Researcher: The target is a small secreted protein from Lasiosphaeriaceae.
Target sequence: MFLNPAIVAAFTLASSTFASLTTAADPDQLAKRFDGTCRIIKDSLWHYIVTIPGDGHPGCGGALLDNIRGTGYQPQNWGAGPLSNGGCETSFALPAGSADAVNRGFQAAFGGTAGC
Starting antibody, heavy then light variable domain, each numbered sequentially: VH: DVQLQESGPSLVKPSQTLSLTCSVTGDSNTFVVWSWIRKFPGNRLEYMGYVLFGGFPFYNPSLKSRISITRDTSKNQYYLDLNSVTTEDTATYYCANTVGDYWGQGTLVTVSA VL: DIVLTQSPATLSVTPGNSVSLSCRASQSVGKHLHWYQQKSHESPRLLIKYISTLQSGIPSRFSGSGSGTDFTLSINSVETEDFGMYFCQQDKSSTETFGGGTKLEIK

Backbone model:
Amino acid sequence: MFLNPAIVAAFTLASSTFASLTTAADPDQLAKRFDGTCRIIKDSLWHYIVTIPGDGHPGCGGALLDNIRGTGYQPQNWGAGPLSNGGCETSFALPAGSADAVNRGFQAAFGGTAGC
Amino acid sequence: DVQLQESGPSLVKPSQTLSLTCSVTGDSNTFVVWSWIRKFPGNRLEYMGYVLFGGFPFYNPSLKSRISITRDTSKNQYYLDLNSVTTEDTATYYCANTVGDYWGQGTLVTVSA
Amino acid sequence: DIVLTQSPATLSVTPGNSVSLSCRASQSVGKHLHWYQQKSHESPRLLIKYISTLQSGIPSRFSGSGSGTDFTLSINSVETEDFGMYFCQQDKSSTETFGGGTKLEIK
């Protein structure tokens, strides 16, 4: 599960429009902010290692992949695997200058920052 | 569960190439970024480098002319080659995932004539 | 390279007492500072990631603090199984480095 795109987009657009979506009937669905970590090896491509904290999100990195693609970038050499703490480690390459798109994709998926 | 085991020679002569293998068992989906670390006599640790999922390596600049880190995903194996060794390369060599929560047992390699 | 300087080099302590181990970075590593334990004839064991996040299975008597360039590993009420080497490590730069280590030994 990742944050509903409407919920995440609503938080950036809808200081006025989407407040009602954050009050969904299930109180356990309150939006939570999950920060990750980011390392970049800068070569002709930028090679990313991004971790996602373990707190019950399913699909080990899939939400991140989908949301990076939503920015118009196509990650290459995507790999993802669970960490011993229940989180997820991901590895992929993008063109140089792509760090902001990774951070935007992370925010869209999890509400926090990868810190790239 | 993931288990790592280093294998290779325990004795190498100066000027030769040290070649080690890290064999990884368990769920292959957990093998994203893997690294090699060594511990010298006197308890100093050196991070040698790592290889990313797609095969892109990063090497410690102090080793960059001598080191190669590669992988074979079909075998779940990661390889270290260190060329032109000297007695100063005598160390215990470890493979680990880059996050650092899984480590091999380590293998002592002695470089001597 | 980012140099990590650990002090003291050796720390002698009676079990039951508390200790603090210092790690200083030659430049800011942000939150990318981690702590390992290594006992004789064992592989390094990850204790703490990102300054203060205690890893699964590590006793709560271990804690980490600090920021930027100055970091501390604290052990409250040292137990006999805690003796060994302690290393800080940074992965802020692509060239990851370890500190020189602190040996914790019985007084």

Modeller: Everything here is computed, not measured: the structures, and equally each verdict on whether an edit strengthens, weakens or preserves binding.

Researcher: The starting antibody is the current lead. The first step makes two edits in heavy CDR-H3: D to S at position 101 and Y to S at position 102. Characterise the predicted binding outcome.

Modeller: In the current lead, heavy D101 hydrogen-bonds to target S84, including its backbone, and packs against it. Heavy Y102 also packs on S84. The outcome is impaired predicted binding, so the lead stands. S101 now only grazes S84, and S102 has no lasting contact. Serine is smaller than either residue it replaces, which probably leaves S84 poorly covered. Light D91 gains a salt bridge with target R39, but the pair still loses.

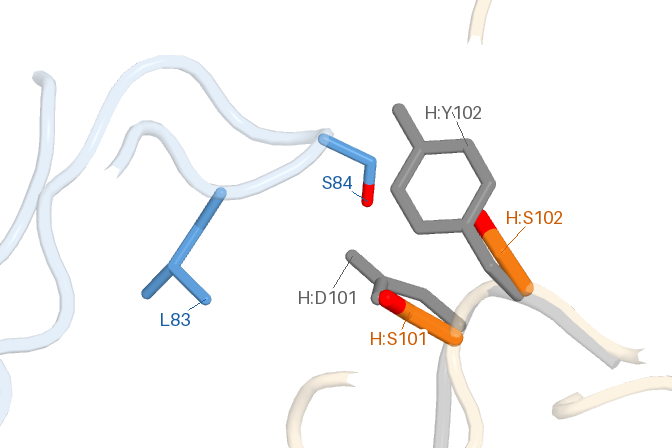
Heavy D101S and Y102S beside target L83 and S84, with the old side chains in gray, the new ones in orange and the target in blue. Only one of the repeated predictions is pictured each time, with dashes for its possible hydrogen bonds; the text follows the consensus of the predictions, so the two can differ.

Researcher: Next, V to I at position 32 in heavy CDR-H1, with Y to A at position 50 in heavy CDR-H2. If the binder carried both, would its predicted binding get stronger?

Modeller: Heavy V32 nestles against target G79, A80, E89, T90 and S91. Heavy Y50 hydrogen-bonds to R39 and packs on I41. No, the prediction is that binding would weaken, and both edits are dropped. I32 keeps only E89, while A50 has no steady contact. Alanine has neither the ring nor the hydroxyl of tyrosine, a likely part of the loss, though the two edits can't be separated.

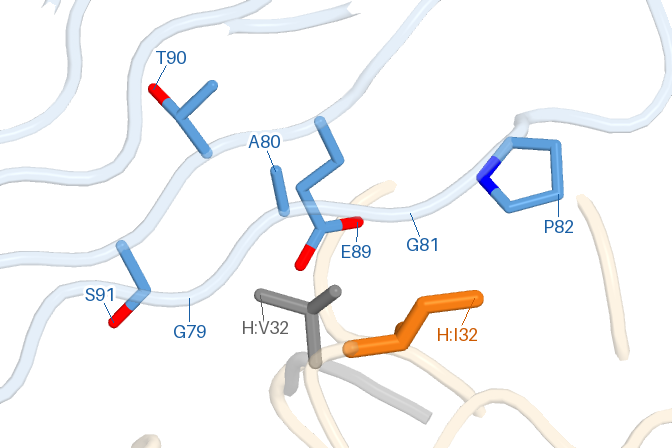
Heavy V32I near target G79, A80, G81, P82, E89, T90 and S91.

Researcher: This step has four heavy-chain edits: Y to F at position 50, F to N at position 56 and F to D at position 58, all in CDR-H2, plus D to L at position 101 in CDR-H3. What do they do to the predicted affinity?

Modeller: Y50 contacts R39 and I41, F56 packs on target D43 and H47, F58 sits at the edge of I41, and D101 holds S84. Together the edits lower predicted affinity by a large margin, so the lead is unchanged. The model gives no trustworthy placement for the new side chains, so no contacts can be read. One plausible factor is that polar N56 gives up the greasy, aromatic surface of F56.

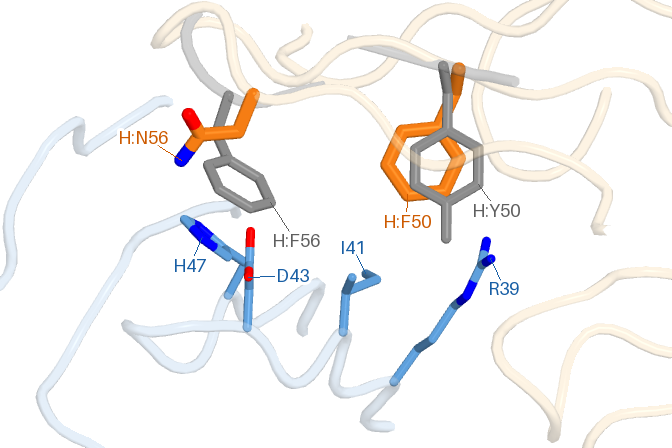
Heavy Y50F and F56N near target R39, I41, D43 and H47.

Researcher: Now L to Y at position 52 in heavy CDR-H2 and Y to I at position 50 in light CDR-L2. Does the pair hurt or help predicted binding?

Modeller: Heavy L52 packs on target H47 and I49. Light Y50 hydrogen-bonds to T37 and packs on it. The pair hurts, and badly, according to the prediction; neither edit is kept. The modelled interface is too uncertain to show what replaces those contacts. Isoleucine's side chain cannot hydrogen-bond to T37, which may contribute, but the share due to each edit is unknown.

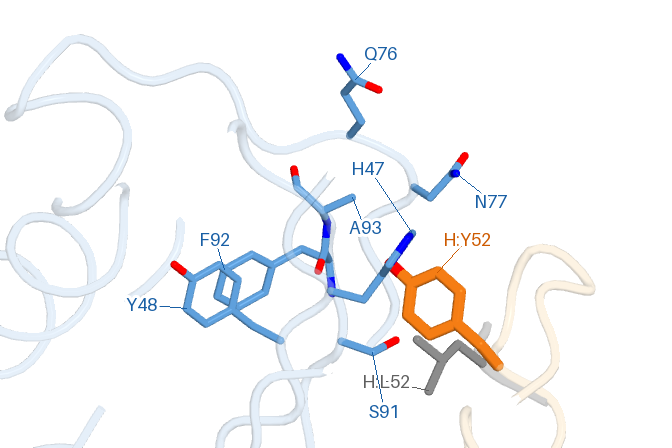
Heavy L52Y near target H47, Y48, Q76, N77, S91, F92 and A93.

Researcher: Four edits follow: W to L at position 34 in heavy CDR-H1, F to Y at positions 53 and 58 in heavy CDR-H2, and S to D at position 93 in light CDR-L3. Does predicted binding rise?

Modeller: Heavy W34 has no steady target contact. Heavy F53 packs on W78 and G79, F58 brushes I41, and light S93 lies close to R39. Yes, predicted binding rises, and all four edits carry forward into a new current lead. The listed contacts at these positions are the same as before, so they don't explain the gain. D93 does place a negative charge near positive R39, which may help.

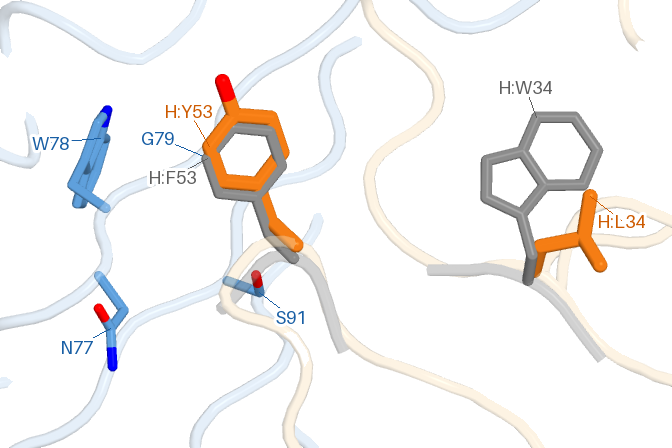
Heavy F53Y and W34L near target N77, W78, G79 and S91.

Researcher: On that lead, Y to F at position 50 and G to I at position 54, both in heavy CDR-H2. Is this a better binder by prediction?

Modeller: Y50 hydrogen-bonds to R39 and packs on R39 and I41, while G54 just reaches target N77. It is a much worse one by prediction, and the lead stays put. F50 keeps the packing but loses the hydrogen bond, as expected without tyrosine's hydroxyl. I54 gains packing on N77. Elsewhere, heavy V33 lets go of E89, and L52 loses I41 and I49.

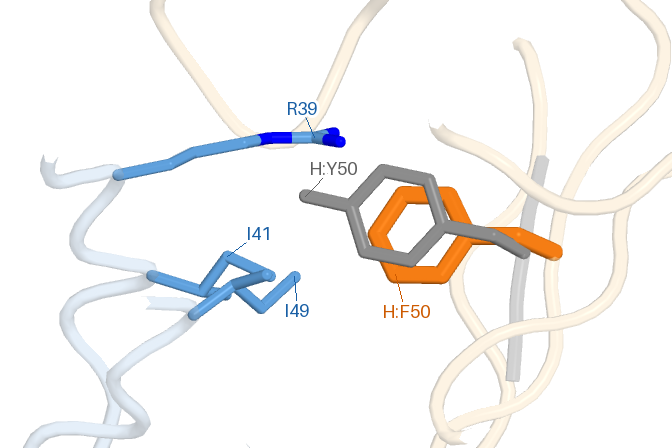
Heavy Y50F near target R39, I41 and I49.

Researcher: Then G to S at position 54 in heavy CDR-H2 and D to N at position 91 in light CDR-L3. Characterise the predicted outcome.

Modeller: G54 again only skims N77, and light D91 packs on R39. The outcome is improved predicted binding; both edits join the current lead. S54 now packs on N77, and N91 keeps its packing while its backbone hydrogen-bonds to R39. Light K31 and H32 also gain hydrogen bonds to the backbones of G36 and C38. Some heavy-chain contacts go, including V99 with L83. The new light-chain contacts probably outweigh them.

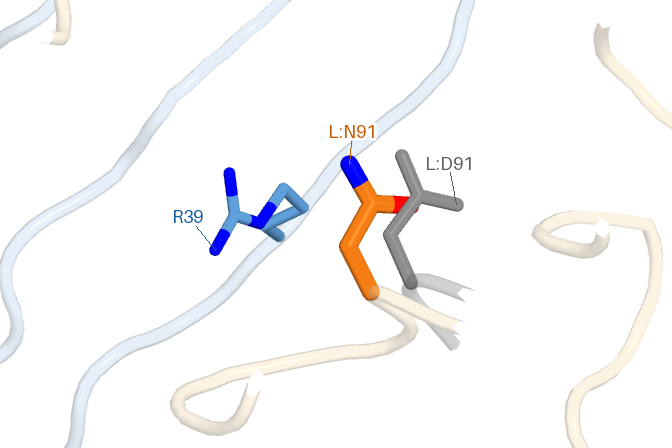
Light D91N beside target R39.

Researcher: Four edits at once: V to A at position 32, Y to E at position 50 and L to I at position 52 in the heavy chain, and N to Y at position 91 in the light. Would predicted binding get stronger?

Modeller: Heavy V32 packs on A80, E89, T90 and S91, Y50 hydrogen-bonds to R39, and L52 packs on H47 and I49. Light N91 meets R39. No, it would weaken sharply by prediction, and none of the four is adopted. The new arrangement isn't modelled reliably. Alanine is smaller than valine, so A32 likely fills its site less well, but four edits changed together.

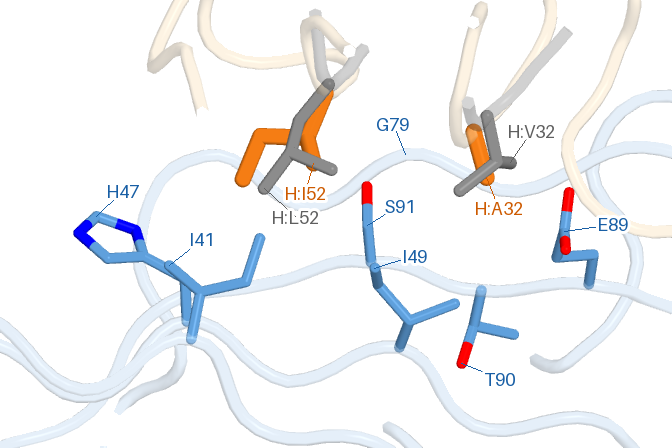
Heavy V32A and L52I near target I41, H47, I49, G79, E89, T90 and S91.

Researcher: Another set: L to H at position 52, Y to E at position 58 and D to P at position 101 in the heavy chain, with Y to L at position 50 in the light. What happens to predicted affinity?

Modeller: Heavy L52 covers H47 and I49, Y58 is at the margin of I41, and D101 hydrogen-bonds to S84. Light Y50 both packs on and hydrogen-bonds to T37. The set lowers predicted affinity greatly, so the lead remains. Its contacts can't be resolved with confidence. Proline's side chain cannot replace the hydrogen bond D101 makes, one possible cost among several.

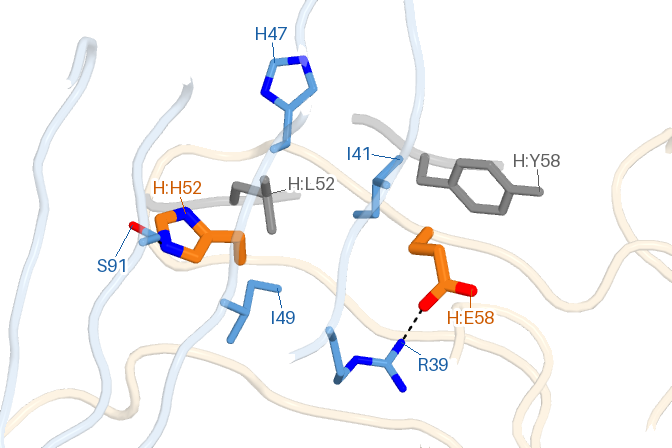
Heavy L52H and Y58E near target R39, I41, H47, I49 and S91.

Researcher: Now F to G at position 56 in heavy CDR-H2 and S to L at position 94 in light CDR-L3. Do they hurt or help predicted binding?

Modeller: Heavy F56 packs on D43 and H47; light S94 lightly touches R39, I40 and I41. They hurt, with a large predicted loss, and are set aside. No dependable pose shows the new contacts. Glycine has no side chain to replace the phenylalanine ring, which is a likely reason, though L94 may matter too.

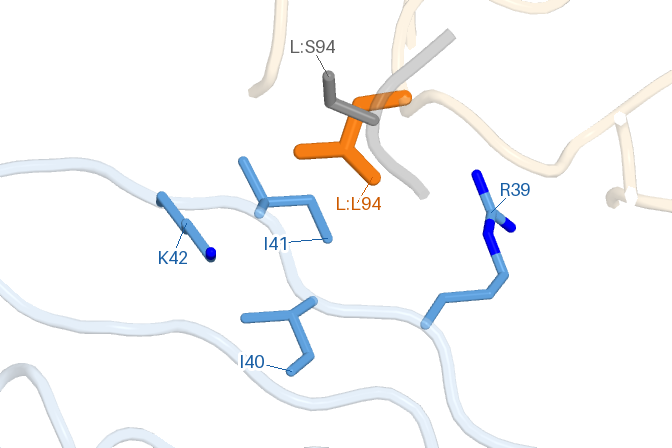
Light S94L, laid onto the earlier design's pose, near target R39, I40, I41 and K42.

Researcher: Next, Y to K at position 58 in heavy CDR-H2 and K to Y at position 92 in light CDR-L3. Does predicted binding rise?

Modeller: Y58 is only marginally in touch with I41, and light K92 has no steady target contact. No, it falls a long way in the prediction, and the lead is retained. With so little contact beforehand and no confident structure afterwards, the contacts don't explain the size of the drop.

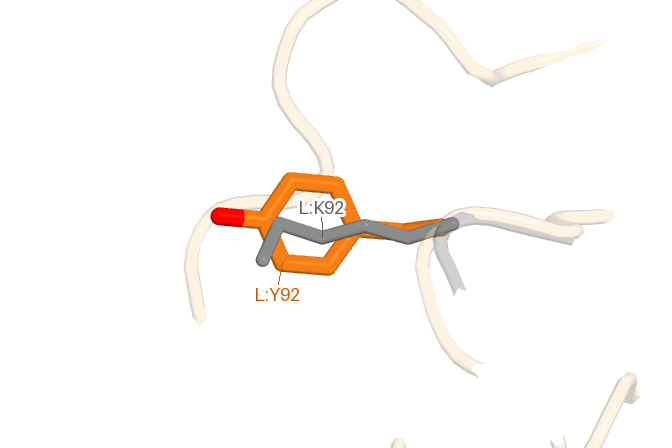
Light K92Y, laid onto the earlier design's pose, with no target residue close enough to draw.

Researcher: Y to S at position 53 in heavy CDR-H2, and Y to P at position 50 in light CDR-L2. A better binder by prediction?

Modeller: Heavy Y53 packs on W78 and G79, and light Y50 holds T37 by packing and a hydrogen bond. No, a worse one by prediction, and neither edit stays. S53 merely grazes G79 and S91, and P50 has no steady contact. Losing two aromatic side chains probably costs more than the new contacts return, among them a hydrogen bond from heavy N97 to E89.

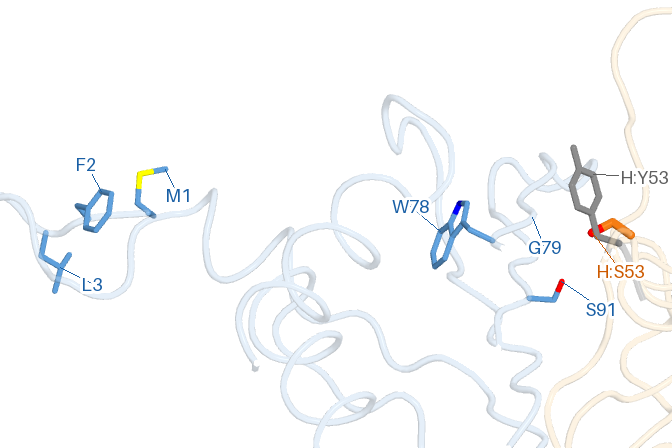
Heavy Y53S near target M1, F2, L3, W78, G79 and S91.

Researcher: P to A at position 57 in heavy CDR-H2 and D to F at position 101 in heavy CDR-H3. How would you characterise the predicted outcome?

Modeller: P57 has no steady target contact, and D101 hydrogen-bonds to S84. The outcome is improved predicted binding, and both edits enter the current lead. Neither A57 nor F101 makes a steady contact itself. Instead, heavy F56 gains I41, N97 hydrogen-bonds to E89, and V99 packs on I49. Those neighbouring gains may account for the result.

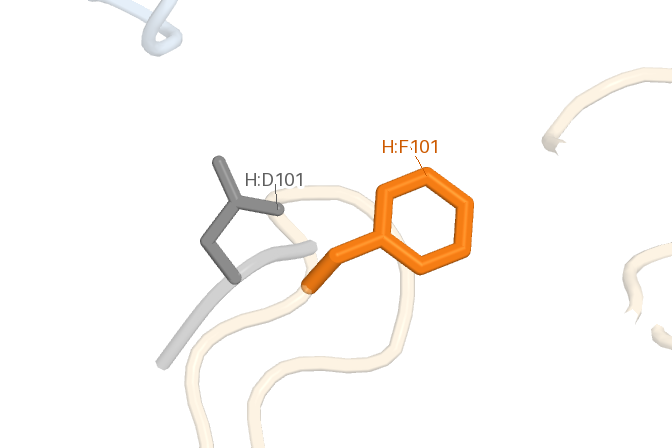
Heavy D101F, with the old binder laid onto the new pose and no target residue close enough to draw.

Researcher: L to W at position 52 in heavy CDR-H2 and Y to N at position 102 in heavy CDR-H3. Would predicted binding get stronger?

Modeller: L52 packs on H47 and I49, while Y102 lies at the fringe of L83 and S84. No, it would weaken considerably by prediction, and the lead holds. The modelled pose is too unsure to read. Tryptophan is much bulkier than leucine and may not fit the same space.

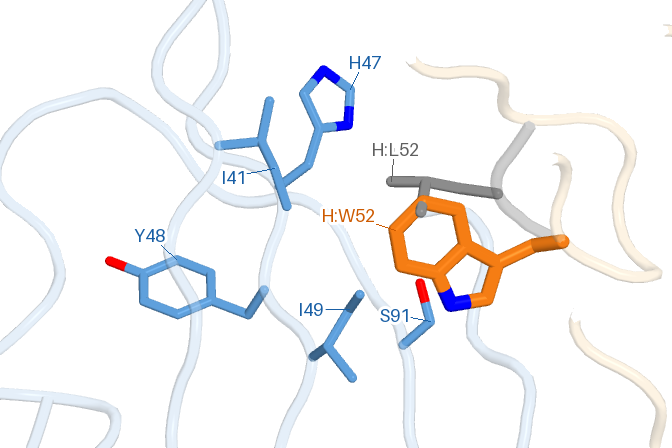
Heavy L52W, laid onto the earlier design's pose, near target I41, H47, Y48, I49 and S91.

Researcher: K to L at position 31 in light CDR-L1 and S to T at position 94 in light CDR-L3. What do they do to predicted affinity?

Modeller: K31 hydrogen-bonds to the backbone of G36 and packs on T37; S94 has slight contact with I40, I41 and K42. They lower predicted affinity markedly, and both are rejected. L31 has no steady contact, and its nonpolar side chain cannot restore the hydrogen bond. T94 gains a hydrogen bond to the backbone of I40 and packs on I41, evidently not enough to compensate.

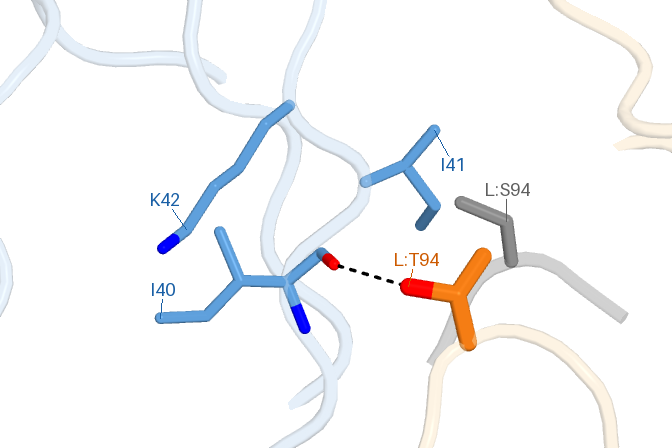
Light S94T near target I40, I41 and K42.

Researcher: Which design is best at the end, and what does it carry?

Modeller: The lead from the P57A and D101F step. It has heavy W34L, F53Y, G54S, P57A, F58Y and D101F, with light D91N and S93D, and its predicted binding is far stronger than the start's.
Final sequence: VH: DVQLQESGPSLVKPSQTLSLTCSVTGDSNTFVVLSWIRKFPGNRLEYMGYVLYSGFAYYNPSLKSRISITRDTSKNQYYLDLNSVTTEDTATYYCANTVGFYWGQGTLVTVSA VL: DIVLTQSPATLSVTPGNSVSLSCRASQSVGKHLHWYQQKSHESPRLLIKYISTLQSGIPSRFSGSGSGTDFTLSINSVETEDFGMYFCQQNKDSTETFGGGTKLEIK

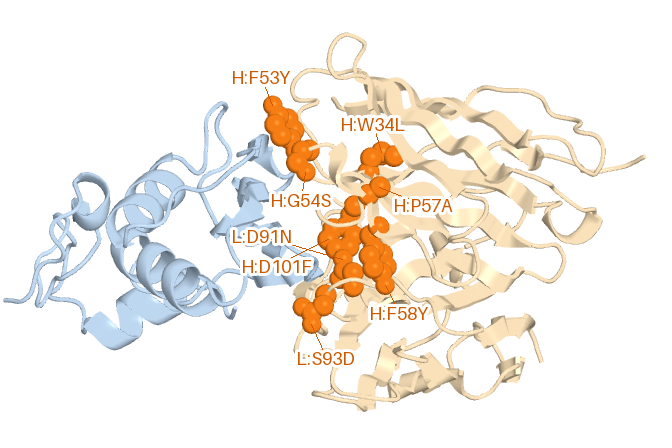
The whole final complex, with the target in pale blue, the binder in pale orange and the changed side chains as orange spheres.

Researcher: So what does this target want from a binder?

Modeller: The predictions favor a greasy heavy-chain centre. Keep L52 against H47 and I49: Y, I, H and W there all came in sets that lost heavily. Keep V32, since both I and A accompanied losses. An aromatic at 53 suits W78 and G79, and F56 suits I41, D43 and H47. Keep Y50; A, F and E all sat in losing sets.

On the light chain, they favor Y50 at T37, K31 at the backbone of G36, and a polar group around R39: N91, D93 and E96, the last forming a salt bridge.

Avoid charge at heavy 58, where D, E and K all came with large losses, and leave light S94 alone. Small S54 is favored over bulky I54, although I54 was tried only alongside Y50F. At heavy 101, F came with a gain while S, L and P came with losses, so contact with S84 seems dispensable, but no simple rule emerges. Every step combined edits, so these are leanings for single positions, not proof.